Q: What surface does this minibinder cover on its target, a putative pre-16S rRNA nuclease from bacteria?

Target: MIRYLGLDIGSVRIGVALSDPLGHFAQGIALLKASGDWVGETAALIDKWGVSVVVVGLPLRTGGEEGPEALRVRRKMEVLAERRPGLEIVFYDERFTTVIAERVLLEADLSRKKRRGKIDQTAAAVLLQGYLDGLRGAGQ

Starting binder: SELSPEELRAAYFPHLMAEVRRILRDGGPGGKARARSLVERFAAANPDYSEETMNLARRLVEAQ

The two are predicted to dock like this:
Amino acid sequence: MIRYLGLDIGSVRIGVALSDPLGHFAQGIALLKASGDWVGETAALIDKWGVSVVVVGLPLRTGGEEGPEALRVRRKMEVLAERRPGLEIVFYDERFTTVIAERVLLEADLSRKKRRGKIDQTAAAVLLQGYLDGLRGAGQ
Amino acid sequence: SELSPEELRAAYFPHLMAEVRRILRDGGPGGKARARSLVERFAAANPDYSEETMNLARRLVEAQ
Repeated sequence: MIRYLGLDIGSVRIGVALSDPLGHFAQGIALLKASGDWVGETAALIDKWGVSVVVVGLPLRTGGEEGPEALRVRRKMEVLAERRPGLEIVFYDERFTTVIAERVLLEADLSRKKRRGKIDQTAAAVLLQGYLDGLRGAGQ
Repeated sequence: SELSPEELRAAYFPHLMAEVRRILRDGGPGGKARARSLVERFAAANPDYSEETMNLARRLVEAQ
């Protein structure tokens, strides 16, 4: 079974999500400080949960261009990859996350309050769930 | 700041139930079989759930 970790890298905080052992459902598990050793903390979570794939949000501009923030994300992922050479790193286009997440969230209607009230790191869980949904291979 | 294994199990189960309901509602003629397959694959991948808990999902599938 492949275990997936999702990262939403912000200027102040890093959102972290983890897939279930089946690789179907994403859950926010941590919020890290961007000013700390969050790459090291992420590596520790990777080791703890046996993660082999990291899905990281790439903050693209509306037209799809990479700006300075996207380049910072790529450089940080290079550091993580150097620390964990067997790790696969997938950059996920955050523009698609909303469409996929809205379908899932609307169908889980009774869970709306629970979705927001848990240790759900909204952006990281949303991007990871979007990636996992895409792996099922079905048309949209 | 970090979820325990027990907290993660509690967090993943509602996602399973919501997806089972969606498949049963929207999945057409093969939906029940696909929902059953999902529940049993989830149980196999997540052995620490109690049988009582997993039976909630199984009963939801079989009630359709």

A: It covers the target's strands and loops from L18 to I29, plus K48 and W49 on a helix. All structures and binding effects here are computed, not measured. Each trial is compared with the reference, the best design so far. Changed residues belong to the binder, and those they touch to the target.

Q: The first trial has L to V at position 8, Y to S at position 12, L to Y at position 16 and R to T at position 41. In helix 1, L8 touches target Q27, I29 and W49, Y12 hydrogen-bonds to the backbone of L18, S19 and D20, and L16 meets F25. In helix 2, R41 meets L22. Would binding be expected to rise or fall?

A: Fall, most likely, and no reliable pose emerges. Shrinking L8 and Y12 may hollow out the interface.

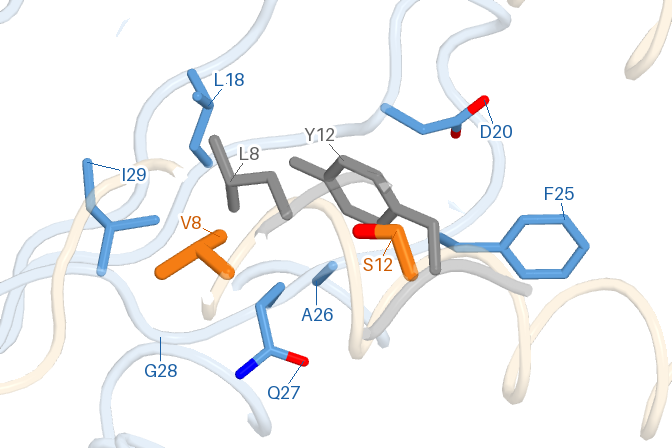
Y to S at position 12 and L to V at position 8, overlaid on the reference pose near target F25, Q27 and I29, with old side chains gray, new ones orange and target residues blue. These views use one predicted model apiece and draw its polar contacts as dashes; the description keeps to bonds found in a majority of the models.

Q: Helix 1 takes A to H at position 11 and H to K at position 15, which rest on target Q27 and F25 respectively. Does this damage the interface?

A: No, predicted binding benefits, and this becomes the reference. H11 keeps Q27, while K15 touches F25 and Q27 and hydrogen-bonds to the A26 backbone. Lysine's reach may help, though the two changes are not separated.

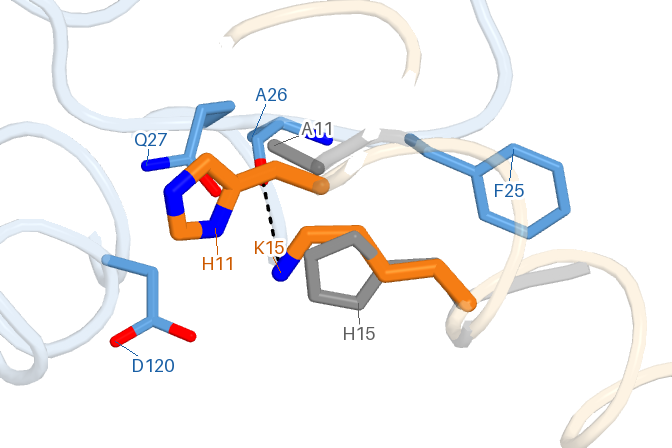
H to K at position 15 and A to H at position 11, near target F25, A26 and Q27.

Q: The terminal loops take E to I at position 2 and Q to N at position 64. E2 forms a salt bridge with target K48; Q64 has no lasting contact. Is affinity gained or lost?

A: Much predicted affinity is lost. Isoleucine cannot form the bridge, but with the pose uncertain, the contacts do not establish a cause.

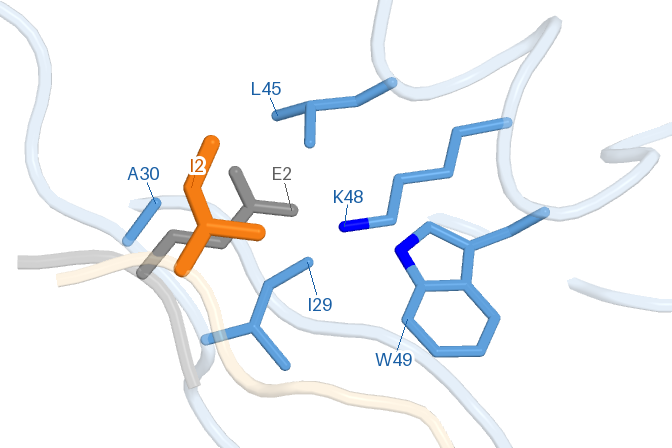
E to I at position 2, near target I29, K48 and W49.

Q: Next come E to I at position 2, H to P at position 11, P to A at position 14 and M to I at position 54. E2 pairs with target K48 and H11 touches Q27; the others make no regular contact. Improvement or regression?

A: A large predicted regression, without a dependable pose. Proline lacks a backbone NH and may distort helix 1 where it meets the target.

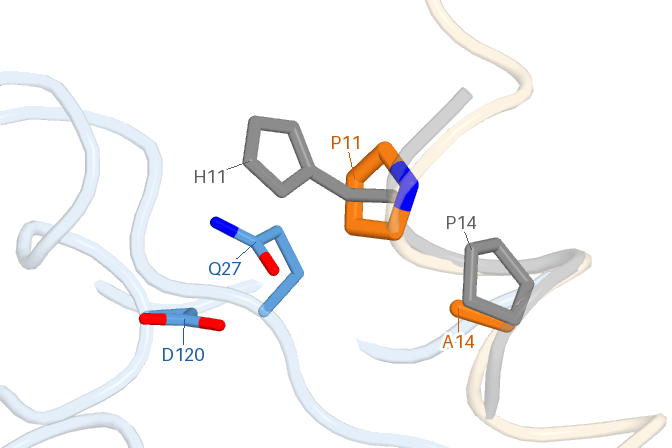
H to P at position 11 and P to A at position 14, overlaid near target Q27 and D120.

Q: Consider E to D at position 2, K to F at position 15 and R to Q at position 41. The old residues engage target K48, the F25 to Q27 stretch and L22, respectively. Would binding rise or fall?

A: It likely falls sharply, and the binder's placement is unclear. Phenylalanine's side chain cannot hydrogen-bond to A26, which may contribute.

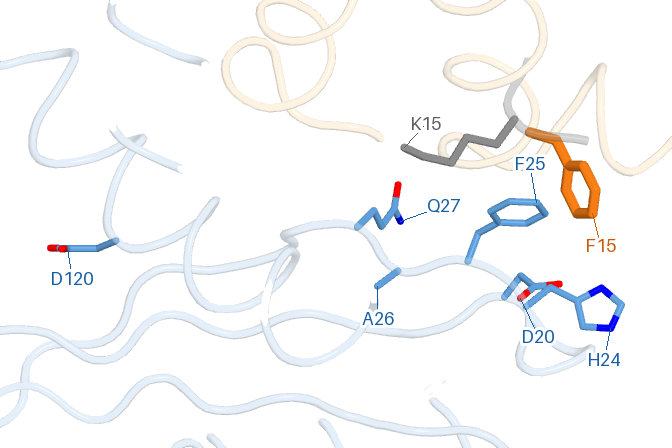
K to F at position 15, near target F25, A26 and Q27.

Q: What of E to D at position 2, E to V at position 7 and L to F at position 38? E2 bridges to target K48, E7 has no steady partner, and L38 in helix 2 touches H24. Does the interface suffer?

A: Yes, badly in the prediction, which settles on no pose. Valine suits helices poorly, and phenylalanine might crowd H24.

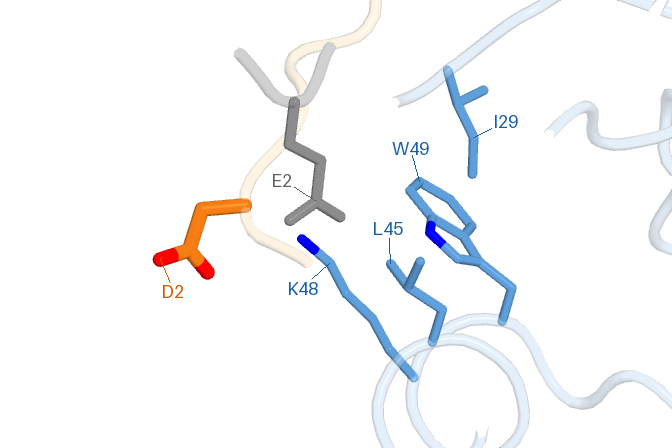
E to D at position 2, overlaid near target K48 and W49.

Q: Take H to T at position 11, K to F at position 15 and N to L at position 46. H11 meets target Q27, K15 bonds to A26, and N46, in a loop, touches P21. Is affinity gained or lost?

A: A large loss is predicted, with no trustworthy pose. Again, removing lysine's hydrogen bond is a suspect.

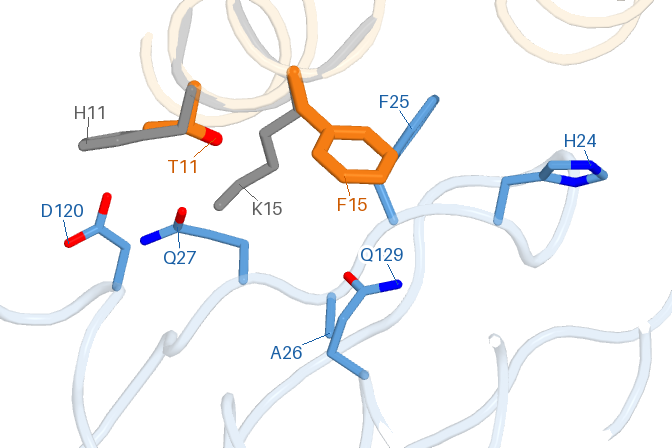
K to F at position 15 and H to T at position 11, overlaid near target F25, A26 and Q27.

Q: Now try S to Q at position 1, H to L at position 11 and K to Q at position 15. S1 grazes target I29 and A30, H11 meets Q27, and K15 spans F25 to Q27. Improvement or regression?

A: A steep predicted regression, with the pose unresolved. Glutamine can donate hydrogen bonds but is shorter and uncharged, so polarity alone may not suffice at position 15.

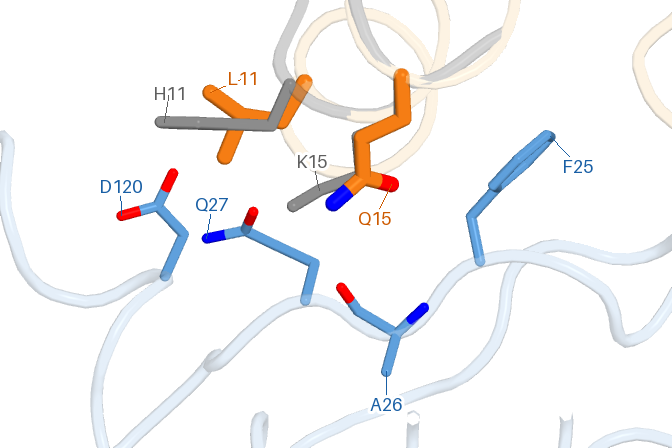
K to Q at position 15 and H to L at position 11, overlaid near target A26, Q27 and D120.

Q: This trial has E to M at position 2, L to E at position 3, H to R at position 11 and E to D at position 19. In order, they touch target K48, both Q27 and I29, Q27, and F25. Would binding rise or fall?

A: Fall a long way, most likely, and no firm pose appears. A charge at position 3 may sit poorly against nonpolar I29.

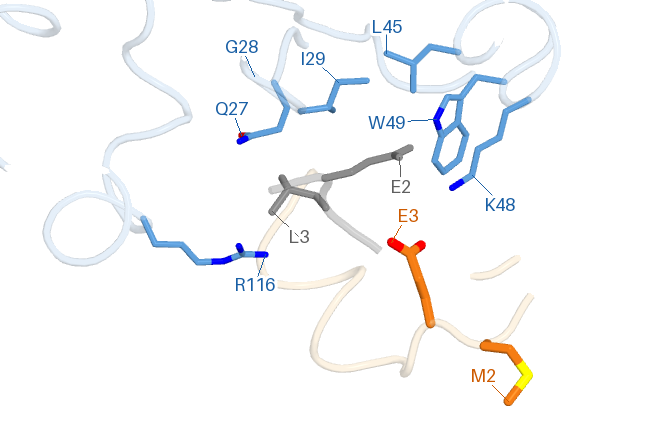
L to E at position 3 and E to M at position 2, overlaid near target Q27, I29 and K48.

Q: Suppose E to Q at position 7, L to F at position 8, K to R at position 15 and L to I at position 38. E7 lacks a steady partner, L8 meets target Q27, I29 and W49, K15 bonds to A26, and L38 touches H24. Is the interface damaged?

A: Yes, binding likely suffers greatly, and the pose is doubtful. A rigid ring may not fit leucine's space at position 8.

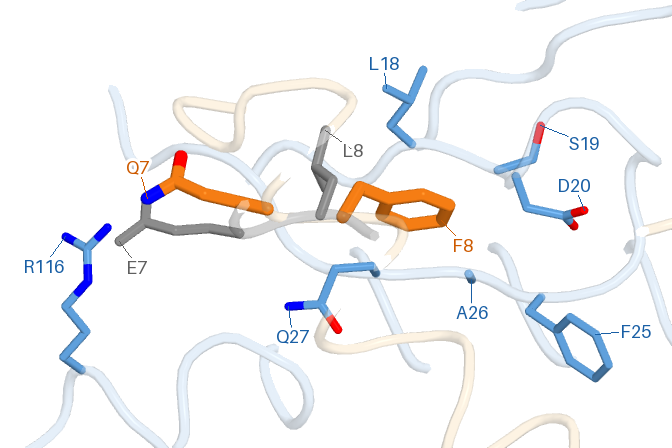
L to F at position 8 and E to Q at position 7, overlaid near target F25, Q27 and R116.

Q: How about L to I at position 8, E to L at position 19 and R to W at position 41? L8 lies against target Q27, I29 and W49, E19 against F25, and R41 against L22. Is affinity gained or lost?

A: Predicted affinity drops heavily, with no convincing pose. All three newcomers are hydrophobic, so shape may matter more here than greasiness.

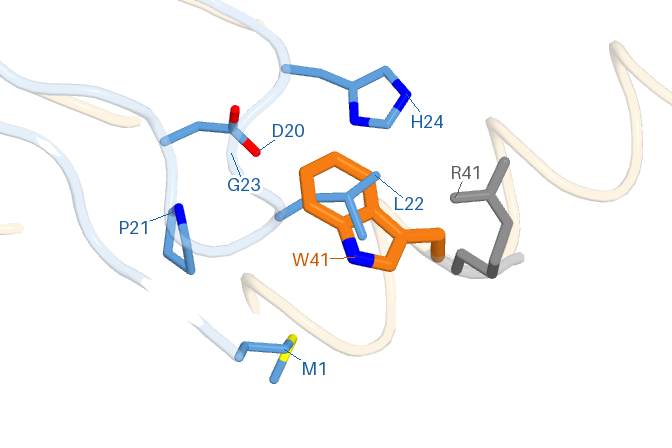
R to W at position 41, overlaid near target P21, L22 and H24.

Q: Next are E to I at position 2, A to E at position 10 and P to A at position 14. Only E2 has a steady partner, target K48. Improvement or regression?

A: A predicted improvement, and the new reference. I2 only brushes I29 and A30, and E10 and A14 have no steady partners, but binder S1 gains a backbone hydrogen bond with target L31. Removing proline may also steady helix 1. Changes at positions 2 and 14 recur from earlier losing trials, so their companions evidently matter, and E2's bridge looks dispensable.

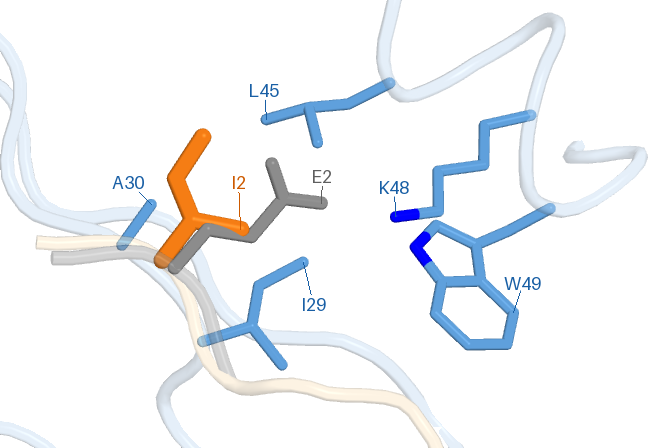
E to I at position 2, near target I29, A30 and K48.

Q: Consider L to V at position 3, L to D at position 16, F to G at position 42 and N to V at position 46. L3 touches target Q27 and bonds backbone to backbone with I29, L16 and F42 meet F25, and N46 meets P21. Would binding rise or fall?

A: A severe fall is expected, with no clear pose. Aspartate and glycine probably strip nonpolar cover from F25.

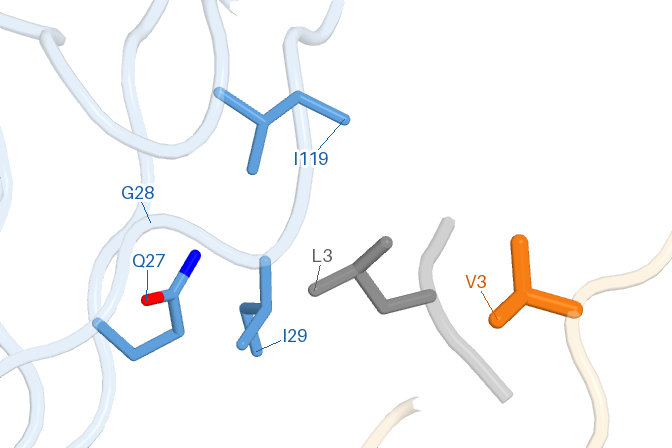
L to V at position 3, overlaid near target Q27, G28 and I29.

Q: Take Y to R at position 12 and A to E at position 45. Y12 bonds to the target backbone from L18 to D20 and touches F25 and Q27; A45 in helix 2 meets P21 and L22. Does the interface suffer?

A: Yes, heavily by prediction, and the pose is unreliable. Arginine probably cannot mimic tyrosine's ring and hydroxyl, while glutamate brings charge to a nonpolar patch.

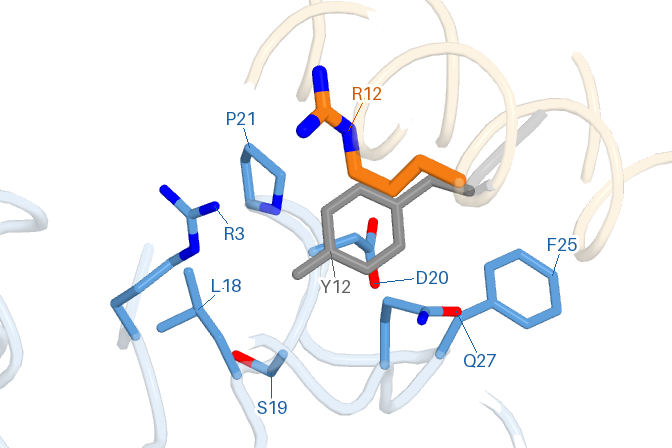
Y to R at position 12, overlaid near target L18, S19, D20 and F25.

Q: Now try P to D at position 5, S to R at position 37 and N to T at position 46. P5 rests on target W49 and N46 on P21; S37 has no regular contact. Is affinity gained or lost?

A: Neither; predicted affinity is about conserved, and the reference stays. D5 keeps W49 and bridges to K48, T46 keeps P21, R37 finds no steady partner, and binder F42 adds contact with target D20. The extra contacts bring no evident gain.

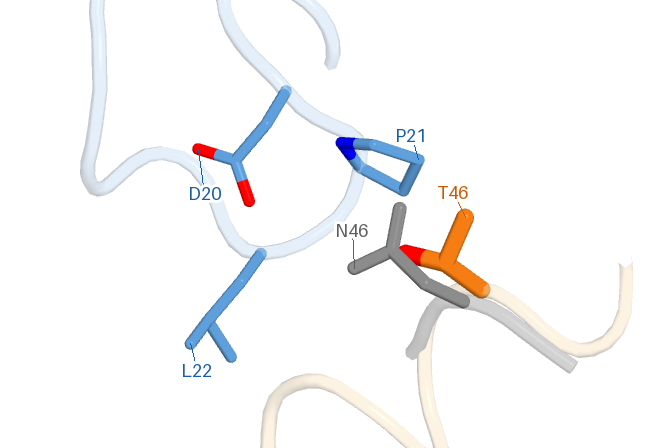
N to T at position 46, near target D20, P21 and L22.

Q: This trial has K to M at position 15, L to Q at position 16, E to R at position 19 and L to E at position 38. The first three touch target F25, K15 also bonds to A26, and L38 meets H24. Improvement or regression?

A: A major predicted regression, lacking a credible pose. Losing lysine's amine and two leucines plausibly weakens both bonding and packing.

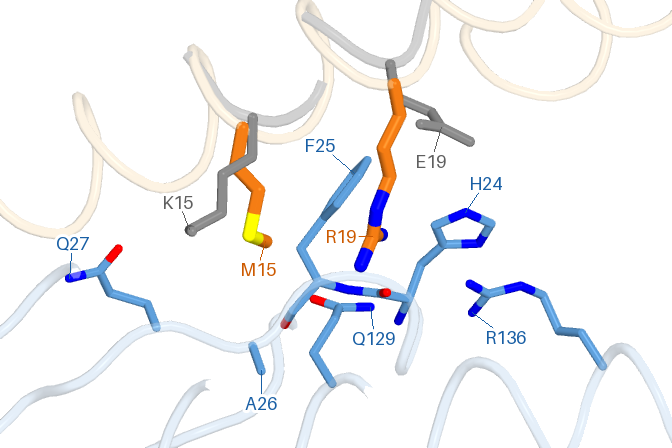
K to M at position 15 and E to R at position 19, overlaid near target H24, F25 and A26.

Q: Suppose I to W at position 2, P to D at position 5, H to L at position 11 and N to T at position 46. I2 skims target I29 and A30, while the others touch W49, Q27 and P21 respectively. Would binding rise or fall?

A: Rise, most likely, and this becomes the reference. W2 nestles against L31, R115 and I119 and bonds backbone to backbone with I29. D5 bridges to K48, L11 and T46 keep their partners, and binder K15 gains a salt bridge with target D120. Hydrogen bonds from binder S1, L3 and Y12 to target L31, I29 and D20, respectively, disappear. Tryptophan's broad ring may outweigh those losses, though no trial isolates it.

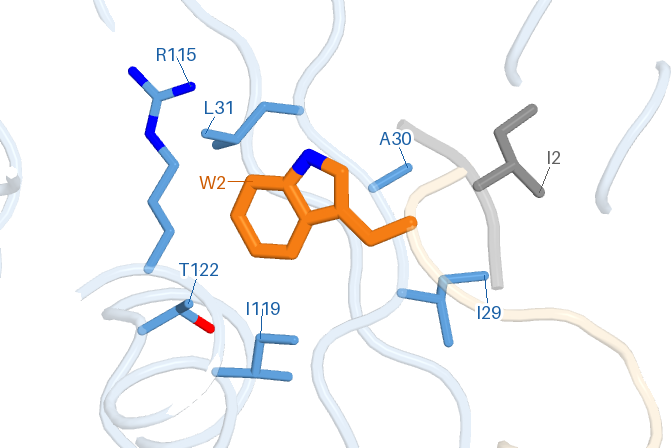
I to W at position 2, near target I29, L31, R115 and I119.

Q: What of D to E at position 5, L to H at position 11 and K to N at position 15? D5 bridges to target K48, L11 touches Q27, and K15 engages A26 and D120. Is the interface damaged?

A: Yes, binding likely suffers greatly. H11 adds K118, but E5 keeps only W49 and N15 only F25. Losing both salt bridges and the A26 bond probably costs most, with asparagine apparently too short.

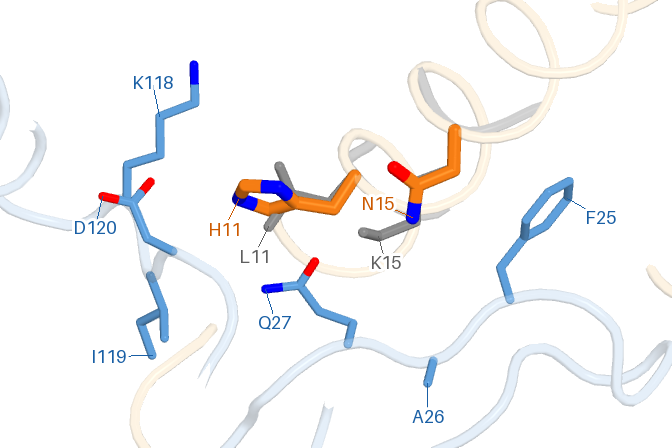
K to N at position 15 and L to H at position 11, near target A26, Q27, K118 and D120.

Q: Take D to F at position 5 and K to R at position 15, whose old side chains bridge to target K48 and D120 respectively. Is affinity gained or lost?

A: A large loss is predicted. F5 keeps W49 but loses K48. R15 retains F25 and A26 but trades Q27 and D120 for a bridge to E107 and a hydrogen bond to Q129. Binder W2 shifts from target L31 to L45. The new contacts apparently fail to replace the old.

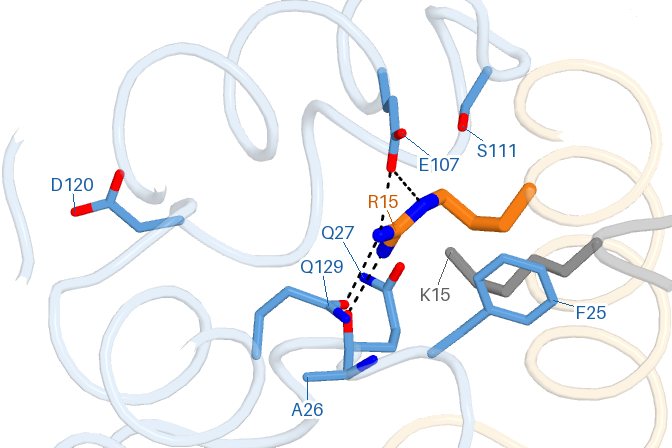
K to R at position 15, near target A26, E107, D120 and Q129.

Q: Which design is best overall?

A: The one from the trial introducing W2, predicted to bind far better than the start, with a confidently modelled interface. It carries W2, D5, E10, L11, A14, K15 and T46.

Final binder: SWLSDEELRELYFAKLMAEVRRILRDGGPGGKARARSLVERFAAATPDYSEETMNLARRLVEAQ

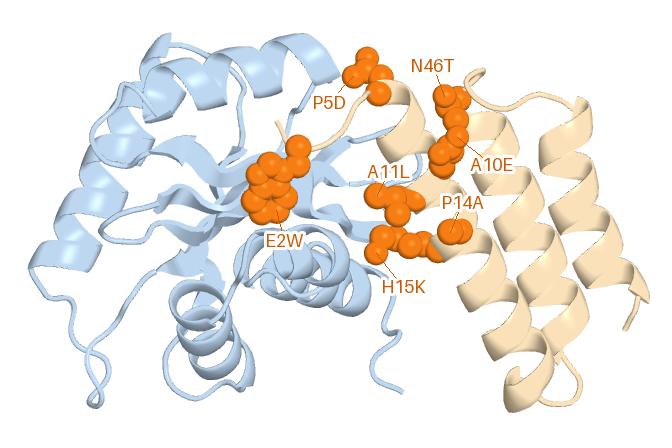
The final complex, with the target pale blue, the binder pale orange and side chains differing from the start as orange spheres.

Q: What does this target want from a binder?

A: The predictions favor a broad aromatic at binder position 2, against target L31, R115 and I119, and leucines at positions 3 and 8, against I29. They favor tyrosine at 12 and lysine at 15, both bonding to the target backbone, with lysine also reaching D120. Binder L16 and F42 cover target F25, and small A45 fits against P21 and L22. Acidic side chains at binder positions 5 and 7 pair with target K48 and R116, although the K48 bridge brings no clear gain when it first appears at position 5.

They disfavor replacing binder L8, Y12 or K15, putting proline at position 11, and adding charge at the nonpolar contacts of positions 3, 16, 38 and 45. Every trial combines changes, so each preference remains an inference.